Substitutions in a minibinder designed against KaiB

The starting design was an 80-residue minibinder with three helices, and it could not be placed on its target with any certainty. That target was KaiB, a bacterial circadian clock protein. All structures and binding changes described here were computed, not observed.

Target sequence: MNHDFVRLRLYVAGDSPNSQQARKNLQAFCEKHLVGCHVLEIVDVLLSLEQALEDGILMTPALVILSASPLRTVIGTLSDPQVVLNALQLAGIER

Starting binder: MSVKEKVQEIFKEYFKLIAKFGNDGHPDPSKDDEDEIEKLKEKVSEFKEDNKDDLSDEIKKIFKERIKIAKGYIKIIEKE

Predicted structure:
């Protein structure tokens, strides 16, 4: 397993306010906590519906920690960075 | 329209509806929101009946879960 990178995917629904807030919050989180050690992919479920269905996405915004085994998902706008930090810690990911 | 395309249309409607209610976003609850949920439930029901031999059990389960989630959000909004 490559511990040098945290692979993250954020599922959003278009330009809805919640999707925009989640993008902003996640970018700020990565810049503060994961500088130089993350790969972030944004998936718009309205444009990439097949991928969202294959990935079992039920709600947006949804952050999936792809580096976790098992995968961990954080739902919402990610306004409290401690929620994301806790999910990373539970995934065994150290910064 | 193929079964795949119909499934895609239904999920797009679902995600557009959920985006109105997602987490910290609080659109005012309205009769229109309830009507949209009921219309989606009707569309899912009709689709499942028309295509019952072509749908996997996994897809049927996903539709049920997403309708349940949307109704749950409406109940939370209505509580205010």

Each variant was built on the best design so far, called the parent sequence. All substitutions were in the binder.

1. The first variant combined G22I, in a loop, with K41L in helix 2; with no settled pose, neither original residue had assignable contacts. The calculation favored it, and both substitutions were kept. I22 lay against target M59 and P61 and made a backbone hydrogen bond to target N18, while L41 had no consistent contact. The new hydrophobic side chain at 22 plausibly supplied an anchor, though it was not tested alone.

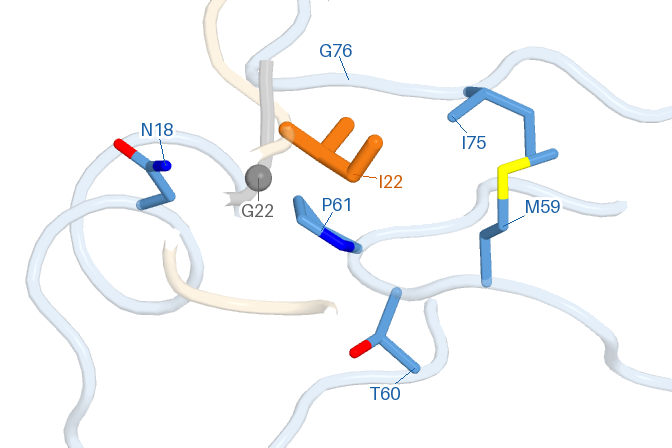
G22I near target N18, M59 and P61, with the old side chain gray, the new one orange and target residues blue. Dashes in these pictures mark polar contacts in a single prediction; only those that persist from model to model count as bonds in the text.

2. Q8K, K16T and A19D all fell in helix 1, where Q8 had touched target L49, K16 had touched target L46, and A19 had bonded through its backbone to target N18. This variant outperformed in silico and became the parent sequence. K8 added a salt bridge to target E50, while T16 only grazed L46. D19 nestled against target A13, S16 and T60, hydrogen-bonding to target S19 and T60. A carboxylate suits such a hydroxyl-rich pocket, and either new polar interaction may have helped.

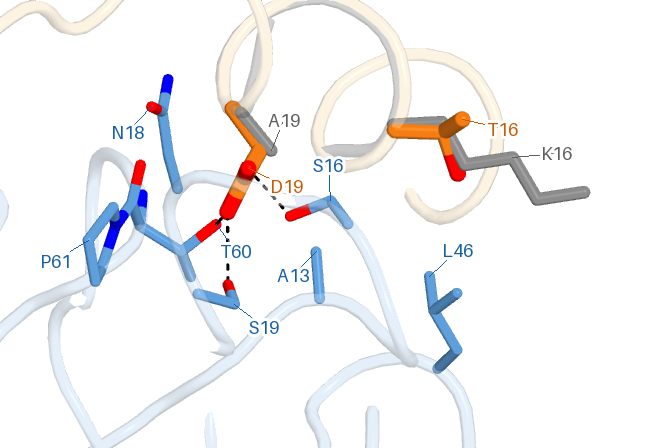
A19D and K16T with target A13, S16, S19, L46 and T60.

3. F11L replaced a helix 1 ring resting on target L49 and L53, and E46G changed a helix 2 residue with no lasting contact. The predicted effect was positive, so both were carried forward. L11 kept the same partners, G46 stayed clear of the target, and binder F15 traded target L53 for L58. The smaller leucine may have let helix 1 settle differently.

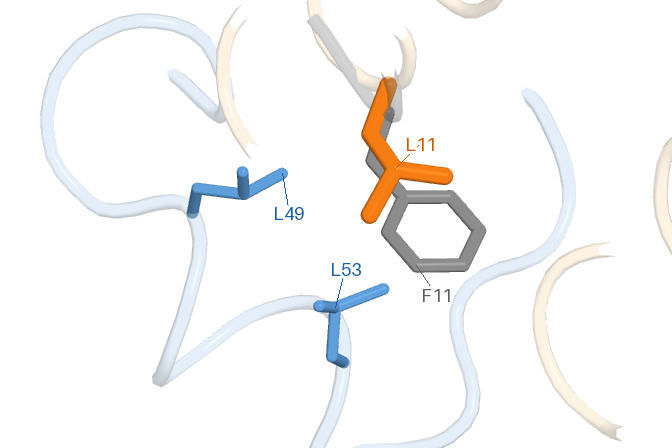
F11L beside target L49 and L53.

4. L11V shortened that same side chain, and I69L altered a helix 3 residue lying on target L58 and M59. The calculation was about neutral, and the parent sequence stayed. V11 reached only target L49 and L69 only target M59, while binder K12 picked up L49. These conservative changes appeared tolerable.

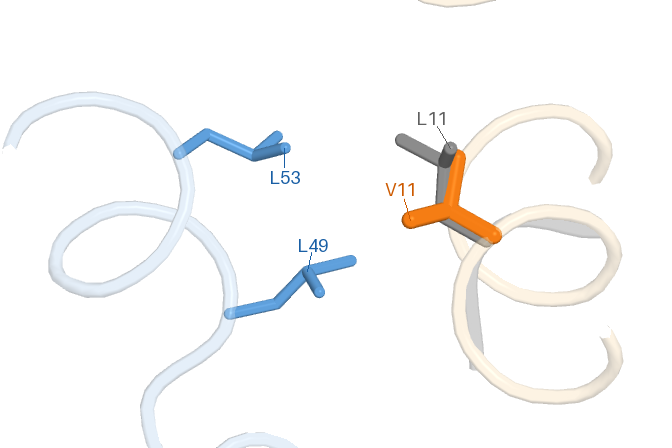
L11V beside target L49 and L53.

5. K12R and K20P changed helix 1 lysines: K12 had touched target L46 and hydrogen-bonded to its backbone, and K20 had made a backbone bond to target N18. The pair was strongly disfavored by the calculation. Those contacts survived and R12 added target L49, although binder I22 lost target G76. The contacts explained little; proline may have strained the helix.

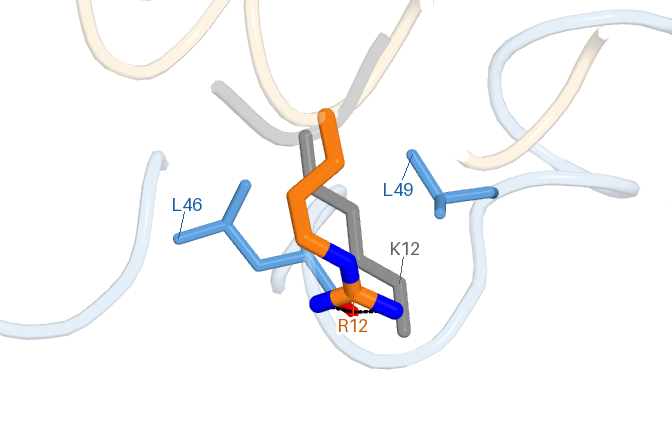
K12R with target L46 and L49.

6. F15V came with D24Y. In helix 1, F15 had sat among target V45, L49 and I57 through T60, while D24, in the loop, had hydrogen-bonded to target T77, L78 and S79. The variant underperformed badly in silico. V15 retained only V45, and Y24 made no stable contact. Losing the hydrophobic filling, the polar network or both could account for this.

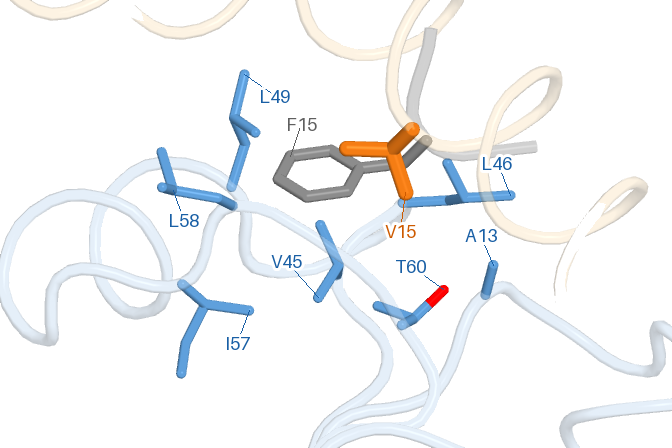
F15V among target V45, L49, I57, L58 and T60.

7. F15Y added a hydroxyl to that ring, and D19Y replaced the aspartate bonded to target S16, S19 and T60. The predicted effect was strongly negative. Y15 kept target V45 and L49 and bonded to the target I57 backbone, but lost L58 through T60. Y19 lost the aspartate's side-chain hydrogen bonds, suggesting that a bulky ring fitted that polar pocket poorly.

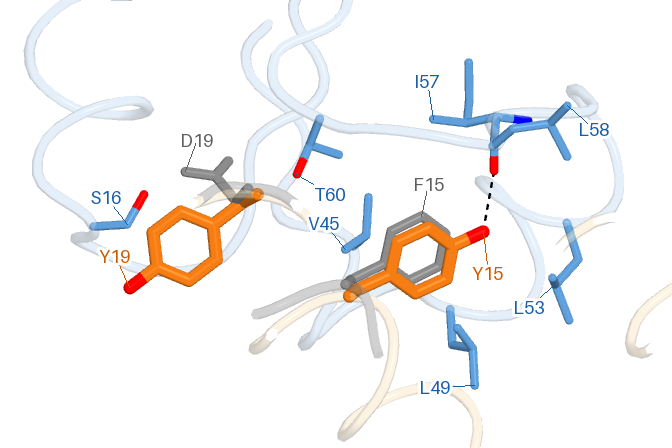
F15Y and D19Y with target S16, V45, L49, I57 and T60.

8. K8F replaced the lysine that touched target L49 and paired with target E50, while I69T put a polar residue by target L58 and M59. In silico, the result was essentially a tie, leaving the parent sequence in place. F8 lay against L49 and E50 without a salt bridge, and T69 only brushed its partners. Neither the charge pair nor close packing at 69 seemed essential, though the ring may have compensated.

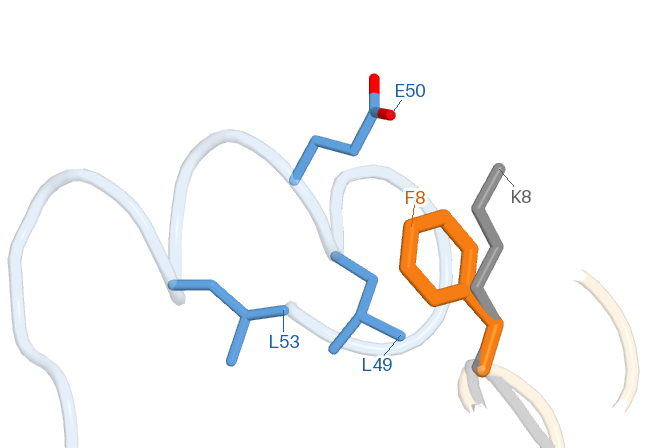
F8's substitution site, K8F, with target L49, E50 and L53.

9. F15M, F21Y and I69V changed the ring in the target's hydrophobic patch, a helix 1 ring skimming target N18, and the isoleucine on target L58 and M59. The calculation disfavored this heavily. M15 held only target V45 and L58, V69 only L58, and Y21 remained marginal. Binder G25 gained a backbone bond to target I75, but that probably could not offset the thinner packing around 15.

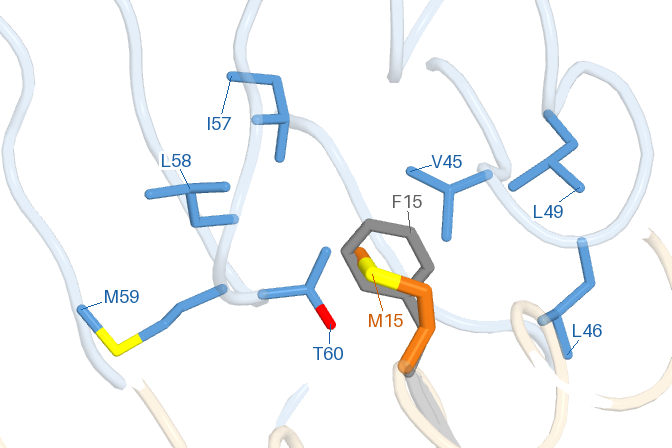
F15M among target V45, L49, L58 and M59.

10. D19F was paired with I62T, replacing the aspartate in the target's hydroxyl pocket and a helix 3 isoleucine touching target L53. The predicted effect was large and negative. No reliable pose emerged, so new contacts could not be assigned. As with tyrosine, phenylalanine at 19 could not reproduce the carboxylate's bonds, a likely contributor.

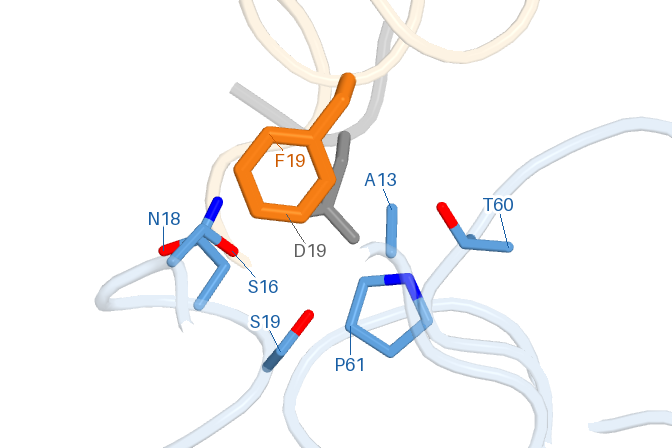
D19F with target A13, S16, S19 and T60.

11. D24F, E65W and I69L changed the aspartate bonded to target T77 through S79, a helix 3 glutamate against target L58, and the isoleucine on target L58 and M59. This combination underperformed in silico. F24 had no persistent contact, W65 scarcely reached L58, and L69 kept both partners. Since I69L had been tolerated in variant 4, the lost D24 network was the leading suspect.

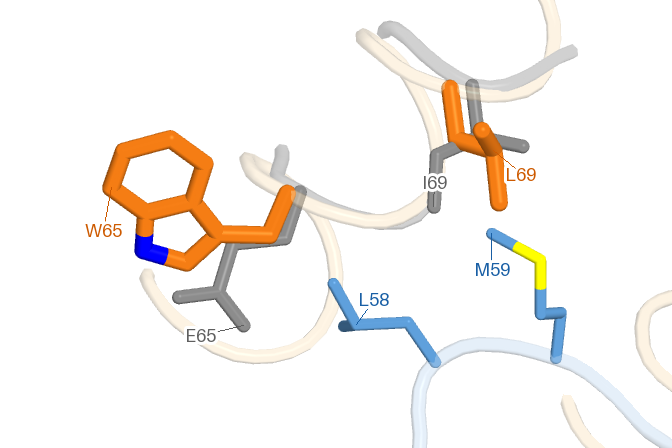
I69L and E65W beside target L58 and M59.

12. F15L, I22N and E65N altered the ring in the hydrophobic patch, the loop isoleucine spanning target M59 through P61, I75 and G76, and the glutamate on target L58. The variant was disfavored by the calculation. L15 touched only target V45 and M59, and N65 hardly met L58. N22 kept M59 and I75 and bonded to the target T60 backbone, but lost P61 and G76. Reduced hydrophobic coverage probably outweighed the new bond.

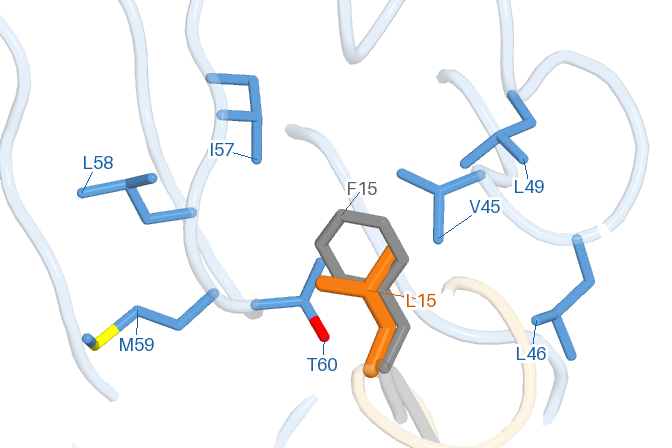
F15L among target V45, L49, L58 and M59.

13. Y14Q replaced a helix 1 tyrosine that leaned on target L58 and bonded to its backbone, and I22L reshaped the loop residue over target M59 through P61. The predicted effect was negative. Q14 lost touch with the target, L22 gave up target T60, P61 and G76, and binder R66 and I69 lost their hold on target I57 and L58, respectively. The tyrosine may have helped seat helix 3, and isoleucine's branching may have fitted better.

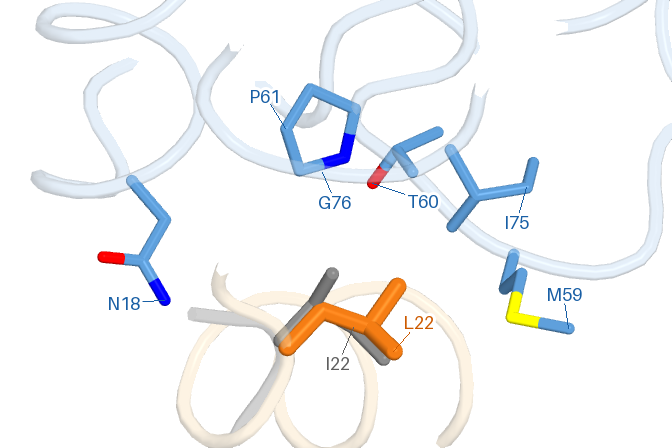
I22L with target M59, T60, P61 and I75.

14. F15L was tried again at the hydrophobic patch, now with R66F; in helix 3, R66 had touched target L58 and bonded to the target I57 backbone. The pair underperformed in silico. L15 reached only target V45 and L58, and F66 kept L58 but could not donate the hydrogen bond. Binder Y14 also lost its bond to L58, suggesting a looser grip on this target loop.

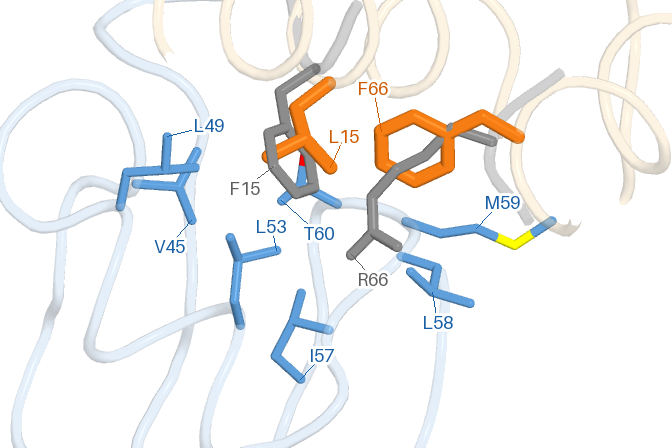
F15L and R66F with target V45, I57 and L58.

15. I62A and I69G trimmed the helix 3 side chains covering target L53, L58 and M59. The calculation disfavored the change. A62 only grazed L53 and G69 only grazed M59, while binder F15 lost L58 and M59. These isoleucines may together have supported the central packing, although glycine could also have weakened the helix.

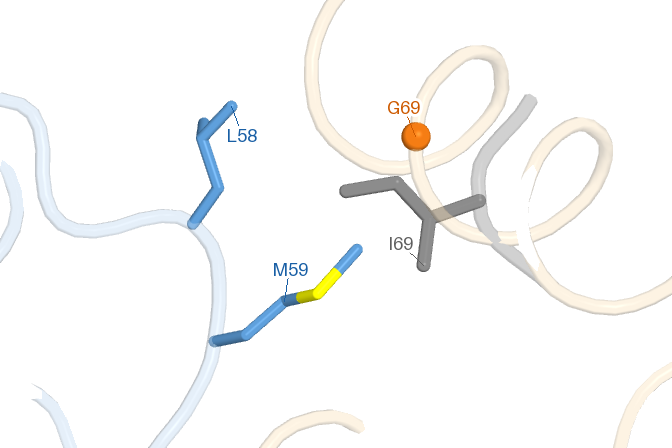
I69G beside target L58 and M59.

16. F15P and R66T replaced the ring in the hydrophobic patch and the arginine bonded to target I57. This variant underperformed by a wide margin in silico, and its position on KaiB became uncertain. Proline probably both emptied the patch and disturbed helix 1.

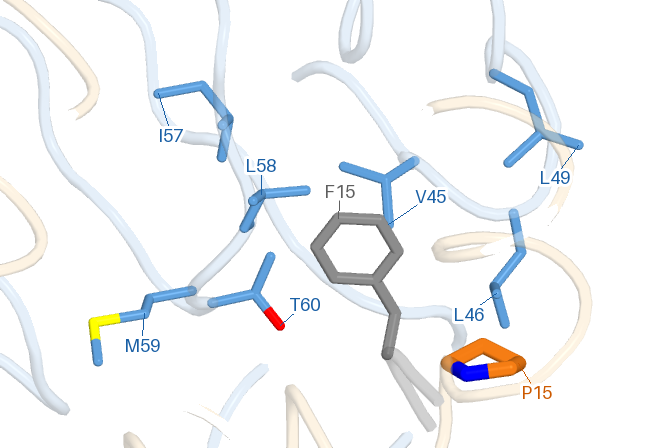
F15P among target V45, L49, I57 and L58.

17. P29V, in the loop, and D35K, in helix 2, changed residues with no regular target contact. The calculation favored this variant, and it became the parent sequence. Neither new residue engaged KaiB, but binder D24 gained a bond to the target S79 backbone, while binder I22 lost target G76. Any benefit was presumably indirect, perhaps through loop shape or overall charge.

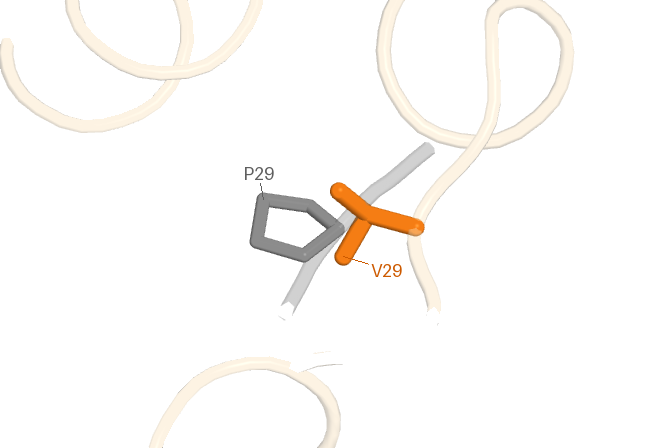
P29V, with no target residue near enough to be drawn.

18. G25P, in the loop, and K60I, in helix 3, also changed residues without lasting target contacts. The predicted effect was sharply negative. Both remained off the target, but binder D19 lost contact with target S16 and its bond to the target S19 backbone, and binder I22 exchanged target T60 for I75. Proline may have distorted the loop beside D24, though K60I could also have contributed.

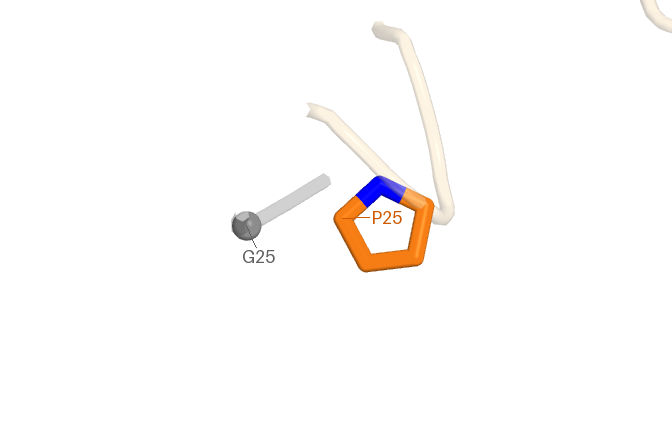
G25P with the old binder overlaid on the new pose and no target residue near enough to be drawn.

The best design overall was variant 17, carrying Q8K, F11L, K16T, A19D, G22I, P29V, D35K, K41L and E46G. The calculation favored it greatly over the start and gave it a well-defined interface.

Final binder: MSVKEKVKEILKEYFTLIDKFINDGHPDVSKDDEKEIEKLLEKVSGFKEDNKDDLSDEIKKIFKERIKIAKGYIKIIEKE

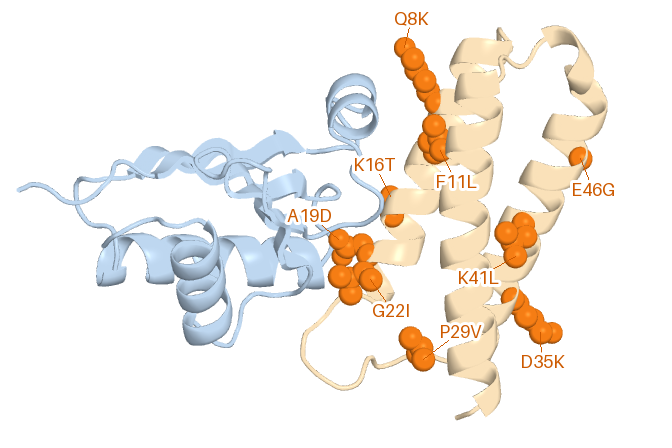
The final complex, with the target pale blue, the binder pale orange and side chains that differ from the start as orange spheres.

Because substitutions always came in groups, preferences at single positions remained inferences. The predictions favored phenylalanine at binder position 15, filling the patch formed by target V45, L49 and I57 through T60; every variant replacing it underperformed. They favored aspartates at 19, for the target's S19 and T60 hydroxyls, and at 24, for target T77 through S79, with isoleucine at 22 over target M59 through P61.

Around that core, the predictions favored binder Y14 and R66 as hydrogen-bond donors to the target L58 and I57 backbones, and aliphatic side chains at 11 and 62 against target L53. Positions 8, 11 and 69 allowed some variation. The changes to avoid, by these calculations, were aromatic rings in place of either aspartate, smaller side chains at 15, stripping 62 and 69 together, and prolines in helix 1 or at 25.